Student: The target is a katanin p80 subunit C-terminal domain-containing protein from Brassicaceae: MEKMADNAVTADVLVIITERNEILTLDTCTSLLPILTGLIEIDMDQHLSVSLDLLLKLVRMYGSPIYSTLSAPASVGVDIQAKQMLRYSRCFVELEKAKACLPSLSRGGLVAKTVLELNLAFQEVS

The starting nanobody, numbered sequentially along its chain, is: QVQLVESGGGLVQAGGSLRLSCAASGSTISKYNVGWYRQAPGKQRELVAAILSNGDTAYADSVKGRFTLSRDNAKNTVYLQMNSLKPEDTAVYYCNVFKGGPYWGQGTQVTVSS

Tutor: Every structure and binding change here is a computed prediction, with nothing measured at the bench.

Student: Does A58T make the nanobody bind better in the predictions?

Tutor: No, predicted binding stays about the same. Alanine and threonine at this CDR2 position both rest against the target's A82, so the extra bulk finds no new partner. The starting design remains the baseline.

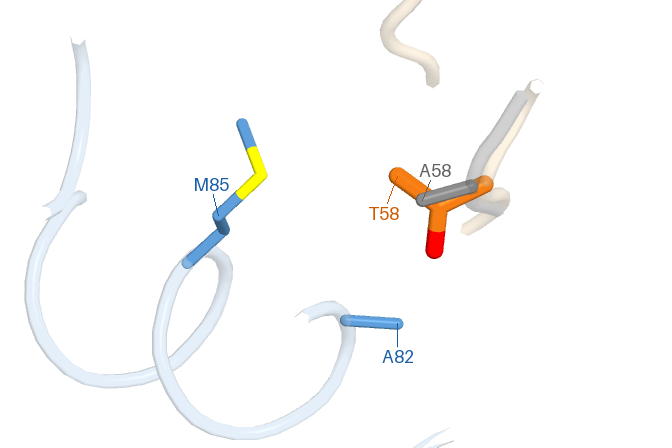
A58T beside the target's A82 and M85, with the old side chain gray, the new one orange and target residues blue. These views use one predicted model apiece and draw its polar contacts as dashes; the text goes by what most predictions agree on, which may be fewer bonds.

Student: Should D56A, A58T and Y59L together be considered a gain-of-binding mutant?

Tutor: Yes, it is predicted to gain binding. In CDR2, T58 keeps the target's A82, A56 only grazes the A74 that aspartate leaned on, and L59 gives up tyrosine's faint contact with L86. Since A58T alone is neutral, the gain seems to need at least one of the others. Removing a charge beside nonpolar A74 might help, but the contacts don't settle it. All three enter the baseline.

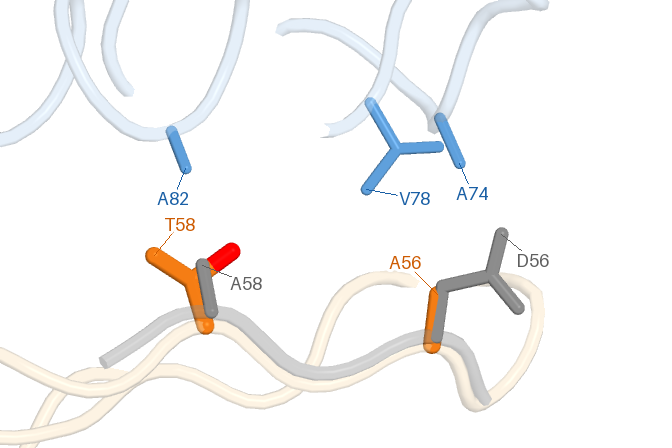
A58T and D56A near the target's A74, V78 and A82.

Student: Does the T58R, F98E mutant outperform that baseline?

Tutor: No, it is predicted to underperform badly, with no reliable pose. The binder's F98, in CDR3, covers the target's Y67, L70, S71 and F92, while T58 meets A82. Both mutations bring charge to largely nonpolar surfaces, and either could be responsible.

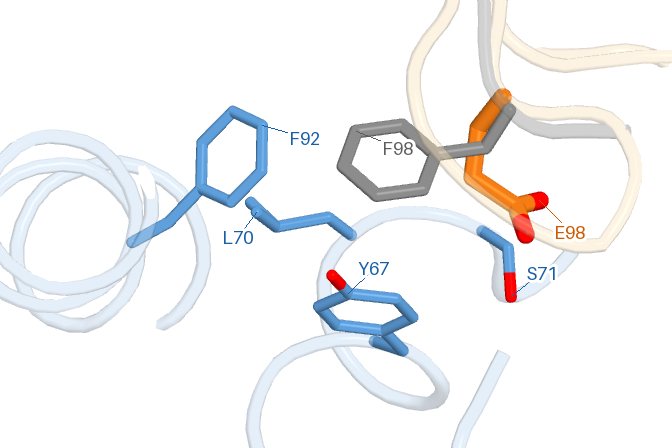
F98E overlaid on the baseline pose, with the target's Y67, L70, S71 and F92.

Student: Any binding penalty from L52F, G100S and P102Q?

Tutor: Yes, a large predicted penalty, and the complex becomes uncertain. In the baseline, L52 lies against the target's A74 and M85, G100 brushes S126, and P102 sits on Y67 and F92. Polar glutamine may suit those aromatic rings poorly, but the three effects can't be separated.

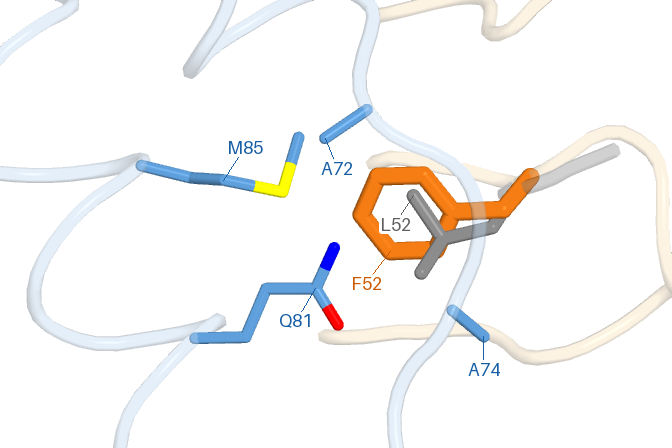
L52F overlaid on the baseline pose, with the target's A72, A74, Q81 and M85.

Student: Which direction does predicted affinity move with N96D?

Tutor: Sharply downward. Either side chain at this CDR3 position just skims the target's F92, but the pose shifts. The binder's Q44, R45 and F98 lose the target's E94, V93 and Y67, respectively. Aspartate is nearly the same shape as asparagine, so a negative charge beside the hydrophobic patch is the likely trouble.

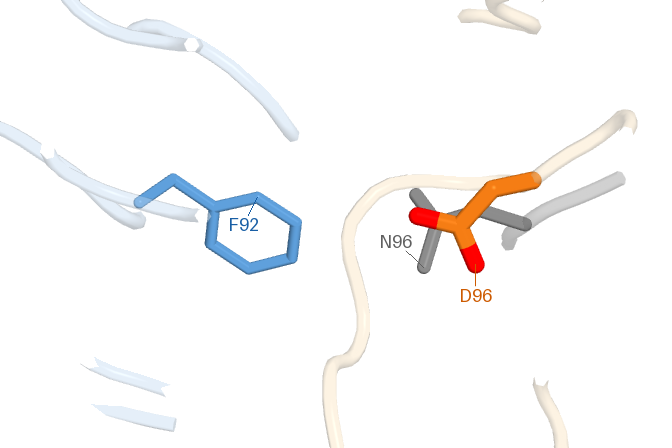
N96D next to the target's F92.

Student: Does P102L improve binding?

Tutor: No, predicted binding is far worse, and no convincing pose emerges. Leucine is hydrophobic too, so that property alone isn't enough against the target's Y67 and F92. Proline's compact ring may fit them better, or its restricted backbone may hold CDR3 in shape.

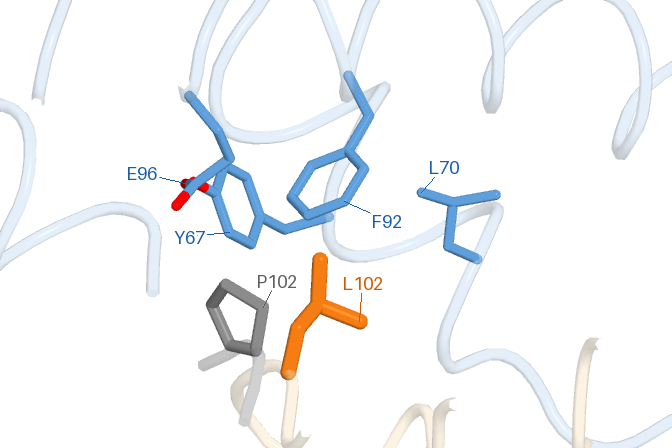
P102L among the target's Y67, L70, F92 and E96.

Student: Would S53Q count as a gain-of-binding mutation?

Tutor: No, it is predicted to be neutral. The longer side chain in CDR2 settles against the target's P73, which serine hardly reaches. An added contact doesn't necessarily help, and the baseline keeps serine.

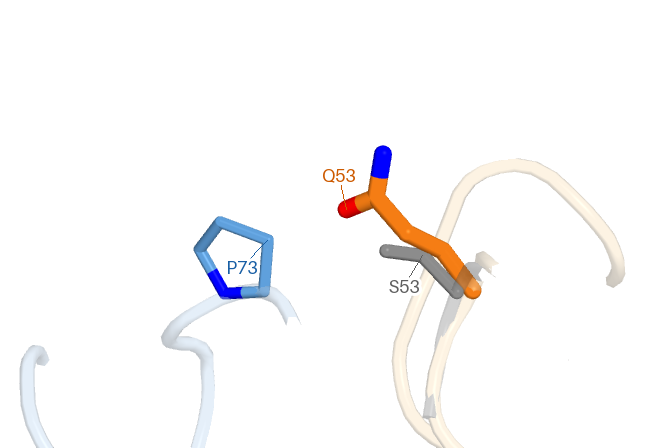
S53Q beside the target's P73.

Student: Does L52Y outperform the baseline?

Tutor: Yes, it is predicted to outperform it. Tyrosine retains leucine's contacts with the target's A74 and M85 and extends to P73 and Q81. Its broad ring probably helps by spanning the target's loop and the neighboring helix. Y52 joins the baseline.

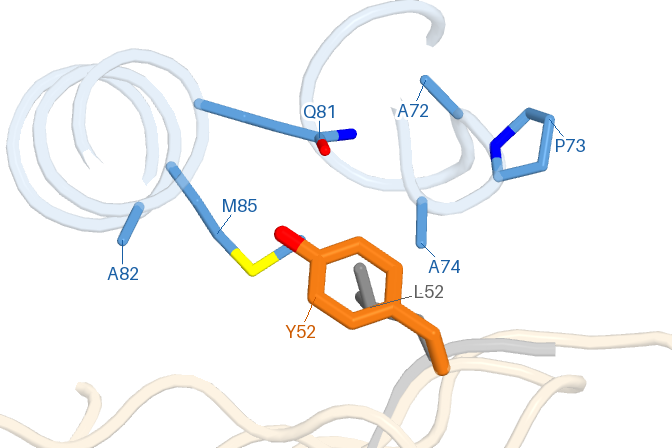
L52Y with the target's A72, P73, A74, Q81, A82 and M85.

Student: Is there a binding penalty for N33L?

Tutor: Yes, the predicted penalty is severe, with no dependable pose. The binder's N33, in CDR1, hydrogen-bonds to the backbone of the target's L70 and A72 and rests against S71. Leucine is similar in size but cannot make those bonds, which probably leaves the backbone groups without a partner.

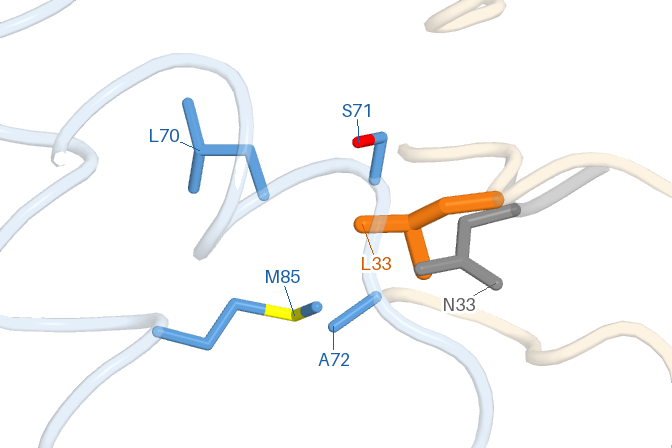
N33L overlaid on the baseline pose, with the target's L70, S71, A72 and M85.

Student: Which way does affinity go with L59R, N96D and F98Y?

Tutor: Steeply downward in the prediction, and the binder's placement is unresolved. L59 only brushes the target's L86, while F98Y adds a hydroxyl at the patch around Y67 and F92. N96D is already very costly alone and could account for the loss, so we learn little about the other two.

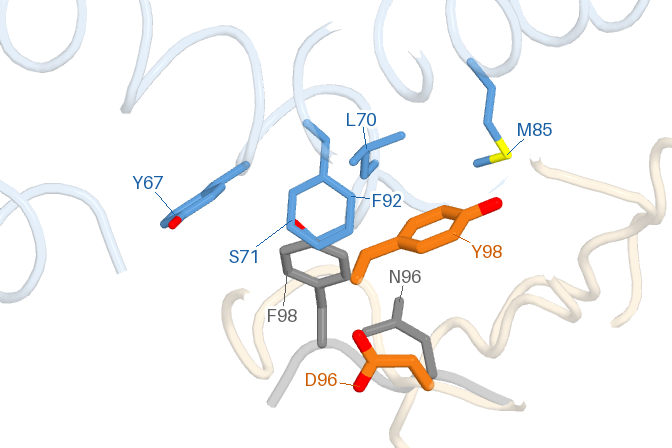
F98Y and N96D overlaid on the baseline pose, with the target's Y67, L70, S71, M85 and F92.

Student: Does G100F make it bind better?

Tutor: No, modelled binding is much worse. Glycine grazes the target's S126, and phenylalanine finds no lasting partner. The binder's F98 trades the target's Y67 and F92 for M85, and the framework's W104 loses its hydrogen bond to the target's E96. CDR3 may need glycine's flexibility here to seat its neighbors.

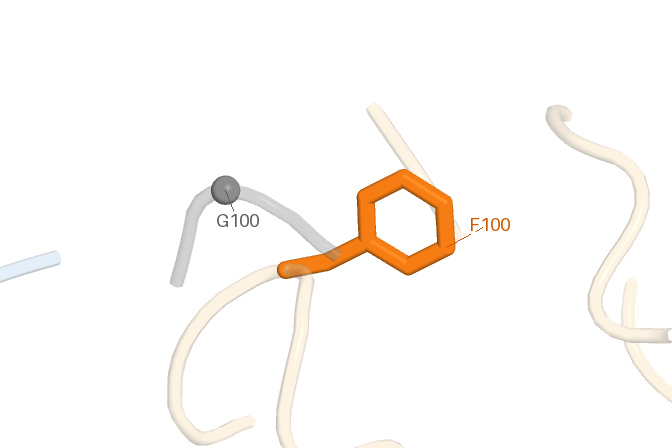
G100F, with no target residue close enough to be drawn.

Student: Should T58I with F98A be considered a gain of binding?

Tutor: No, it is predicted to lose heavily, with no trustworthy pose. T58 now touches the target's A82 and L86, and isoleucine would add bulk there. Alanine removes the ring covering Y67, L70, S71 and F92, possibly leaving a hollow, though neither mutation is isolated.

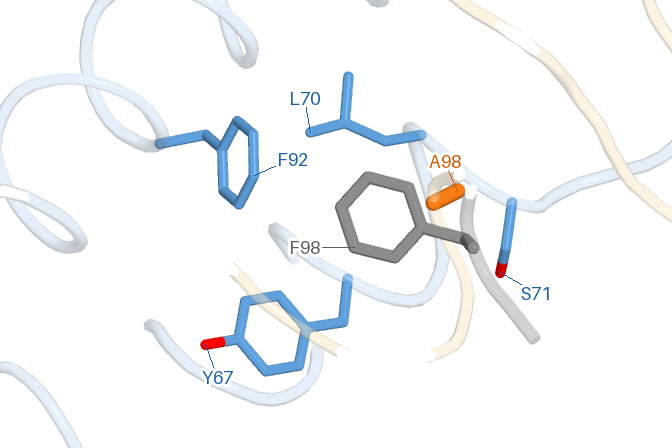
F98A overlaid on the baseline pose, with the target's Y67, L70, S71 and F92.

Student: Does Y52L with T58G beat the baseline?

Tutor: No, it falls far short in the prediction. Leucine loses the target's P73, while glycine loses L86 and scarcely reaches A82. The binder's N54 and A56 pick up A74 and V78, respectively, but W104 loses its bond to the target's E96. Undoing the favorable tyrosine likely explains some of the drop, and stripping the side chain from 58 may add to it.

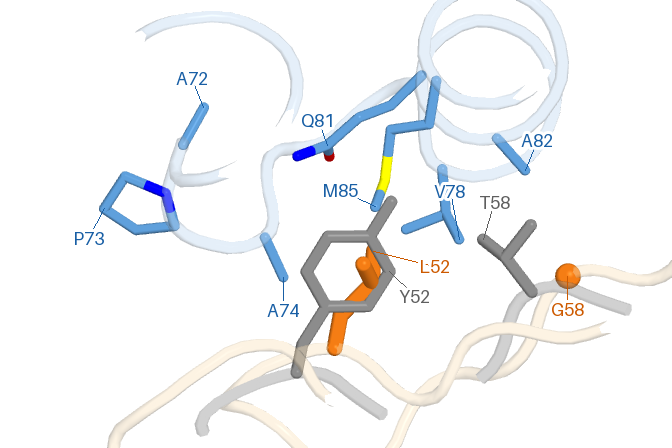
Y52L and T58G with the target's A72, P73, A74, V78, Q81, A82 and M85.

Student: Any penalty from T58Y and F98P?

Tutor: Yes, a heavy predicted one, and the binder has no clear placement. Tyrosine may crowd the target's A82 and L86. Proline removes the ring facing Y67 and F92 and could distort the CDR3 backbone. Either might be enough.

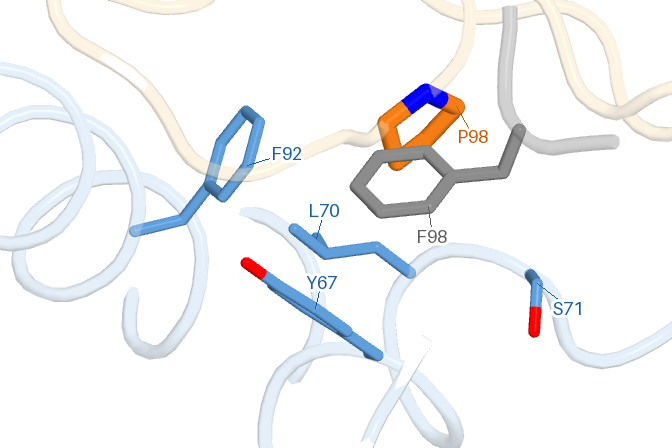
F98P overlaid on the baseline pose, with the target's Y67, L70, S71 and F92.

Student: Where does affinity move with A50V and F98V?

Tutor: Upward, by prediction. In CDR2, V50 presses against the target's M85, which alanine hardly reaches, while Y52 lets go of it. V98 drops S71 but keeps Y67, L70 and F92, so this patch doesn't strictly require an aromatic partner. The two valines may fit the surface better together, though neither can be credited alone. Both enter the baseline.

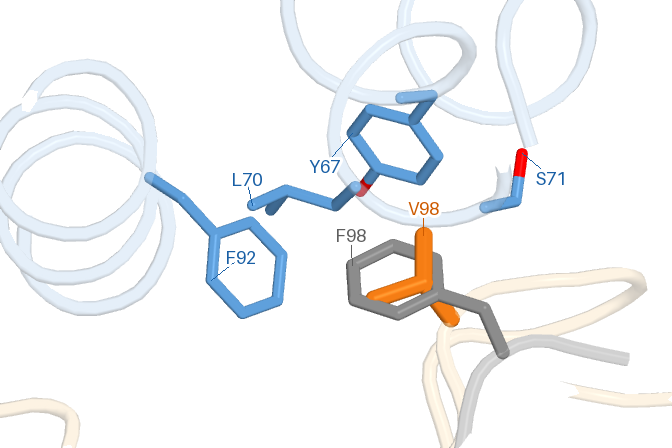
F98V against the target's Y67, L70, S71 and F92.

Student: Do N54D, A56D and G101F improve binding?

Tutor: No, computed binding is far worse. Both aspartates lose their predecessors' light contact with the target's A74. F101 only grazes the target's K99 and S126, where glycine grazed Y67 and S126. The binder's V98 gains S71, but N33 stops resting on it and R45 loses V93. Added charge in CDR2 or lost flexibility in CDR3 could be at fault.

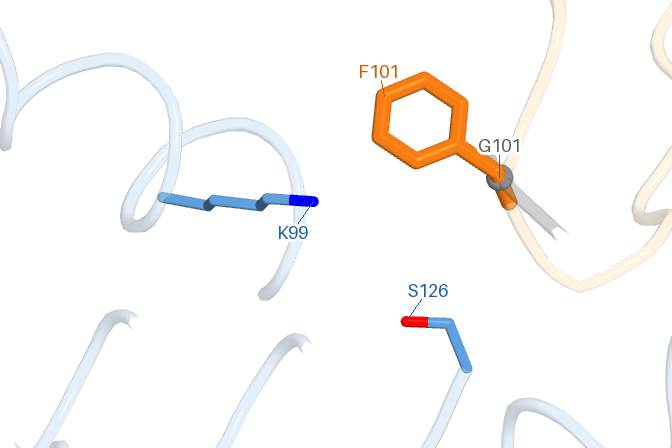
G101F near the target's K99 and S126.

Student: Is N33H a gain-of-binding mutation?

Tutor: No, it is predicted to lose binding. Histidine lies against the target's S71, A72 and P73 and keeps the hydrogen bond to A72's backbone, but loses the one to L70. The binder's P102 gains contact with the target's E96 as W104 loses its bond there. Keeping part of asparagine's bonding may explain why the loss is milder than with leucine.

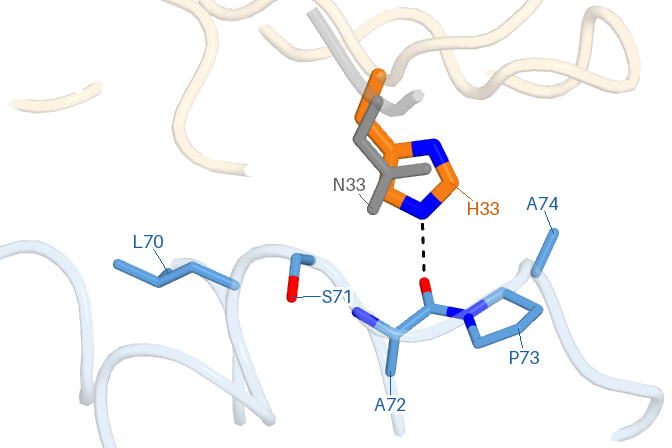
N33H with the target's L70, S71, A72, P73 and A74.

Student: Does N54V outperform the baseline?

Tutor: No, it is predicted to underperform by a wide margin, without a credible pose. N54 only brushes the target's A74, so the contacts don't explain this. Perhaps the CDR2 turn needs a backbone shape that branched valine adopts poorly.

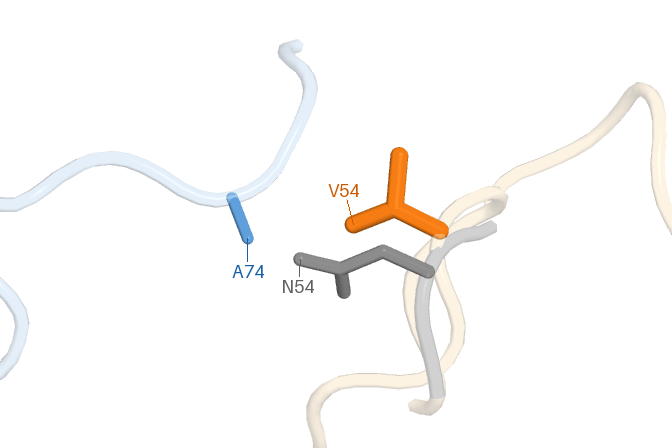
N54V overlaid on the baseline pose, beside the target's A74.

Student: Any binding penalty from N33R?

Tutor: Yes, a large predicted penalty, with the pose left in doubt. Arginine can donate hydrogen bonds, but it is probably too long to bridge the backbone of the target's L70 and A72 as asparagine does.

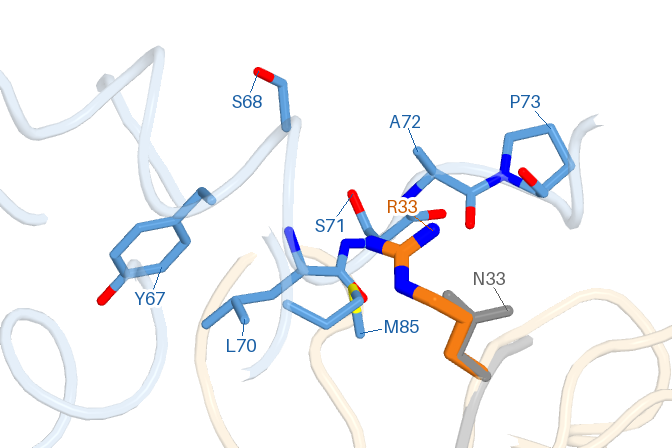
N33R overlaid on the baseline pose, with the target's Y67, S68, L70, S71, A72, P73 and M85.

Student: Which design comes out best overall?

Tutor: The one carrying A50V, L52Y, D56A, A58T, Y59L and F98V. It has a confidently modelled interface and is predicted to bind far better than the start: QVQLVESGGGLVQAGGSLRLSCAASGSTISKYNVGWYRQAPGKQRELVAVIYSNGATTLADSVKGRFTLSRDNAKNTVYLQMNSLKPEDTAVYYCNVVKGGPYWGQGTQVTVSS

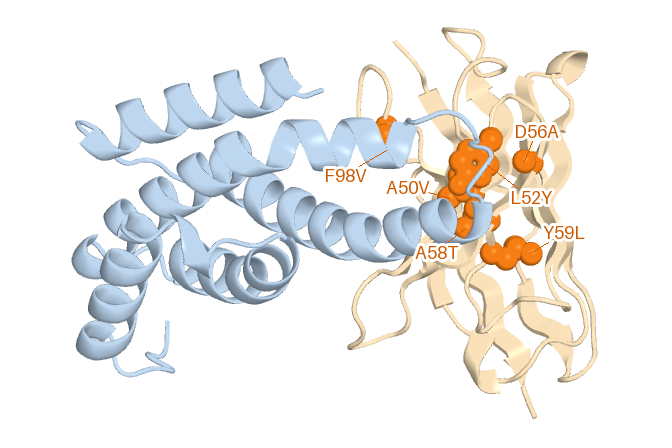
The final complex, with the target pale blue, the binder pale orange and side chains that differ from the start as orange spheres.

Student: So what does this target want from a binder?

Tutor: The predictions favor close nonpolar cover for its helices. The binder's V98 and P102 meet the target's Y67 and F92, with uncharged N96 alongside. The framework contributes too: Y37, R45 and L47 together cover the target's L86, S89, F92 and V93, while W104 rests on F92 and hydrogen-bonds to E96. In CDR2, the favored set is valine at 50 against the target's M85, tyrosine at 52 against A74 and Q81, and a small residue such as threonine at 58 against A82. At binder position 33, asparagine beats every replacement tried, probably because it bonds to the backbone of both L70 and A72.

The predictions argue against aspartate at binder position 96 and, less cleanly, against charge at 58 or 98. They also favor keeping the binder's N54, G100 and P102, where larger or more hydrophobic replacements fare badly, possibly by disturbing the loops.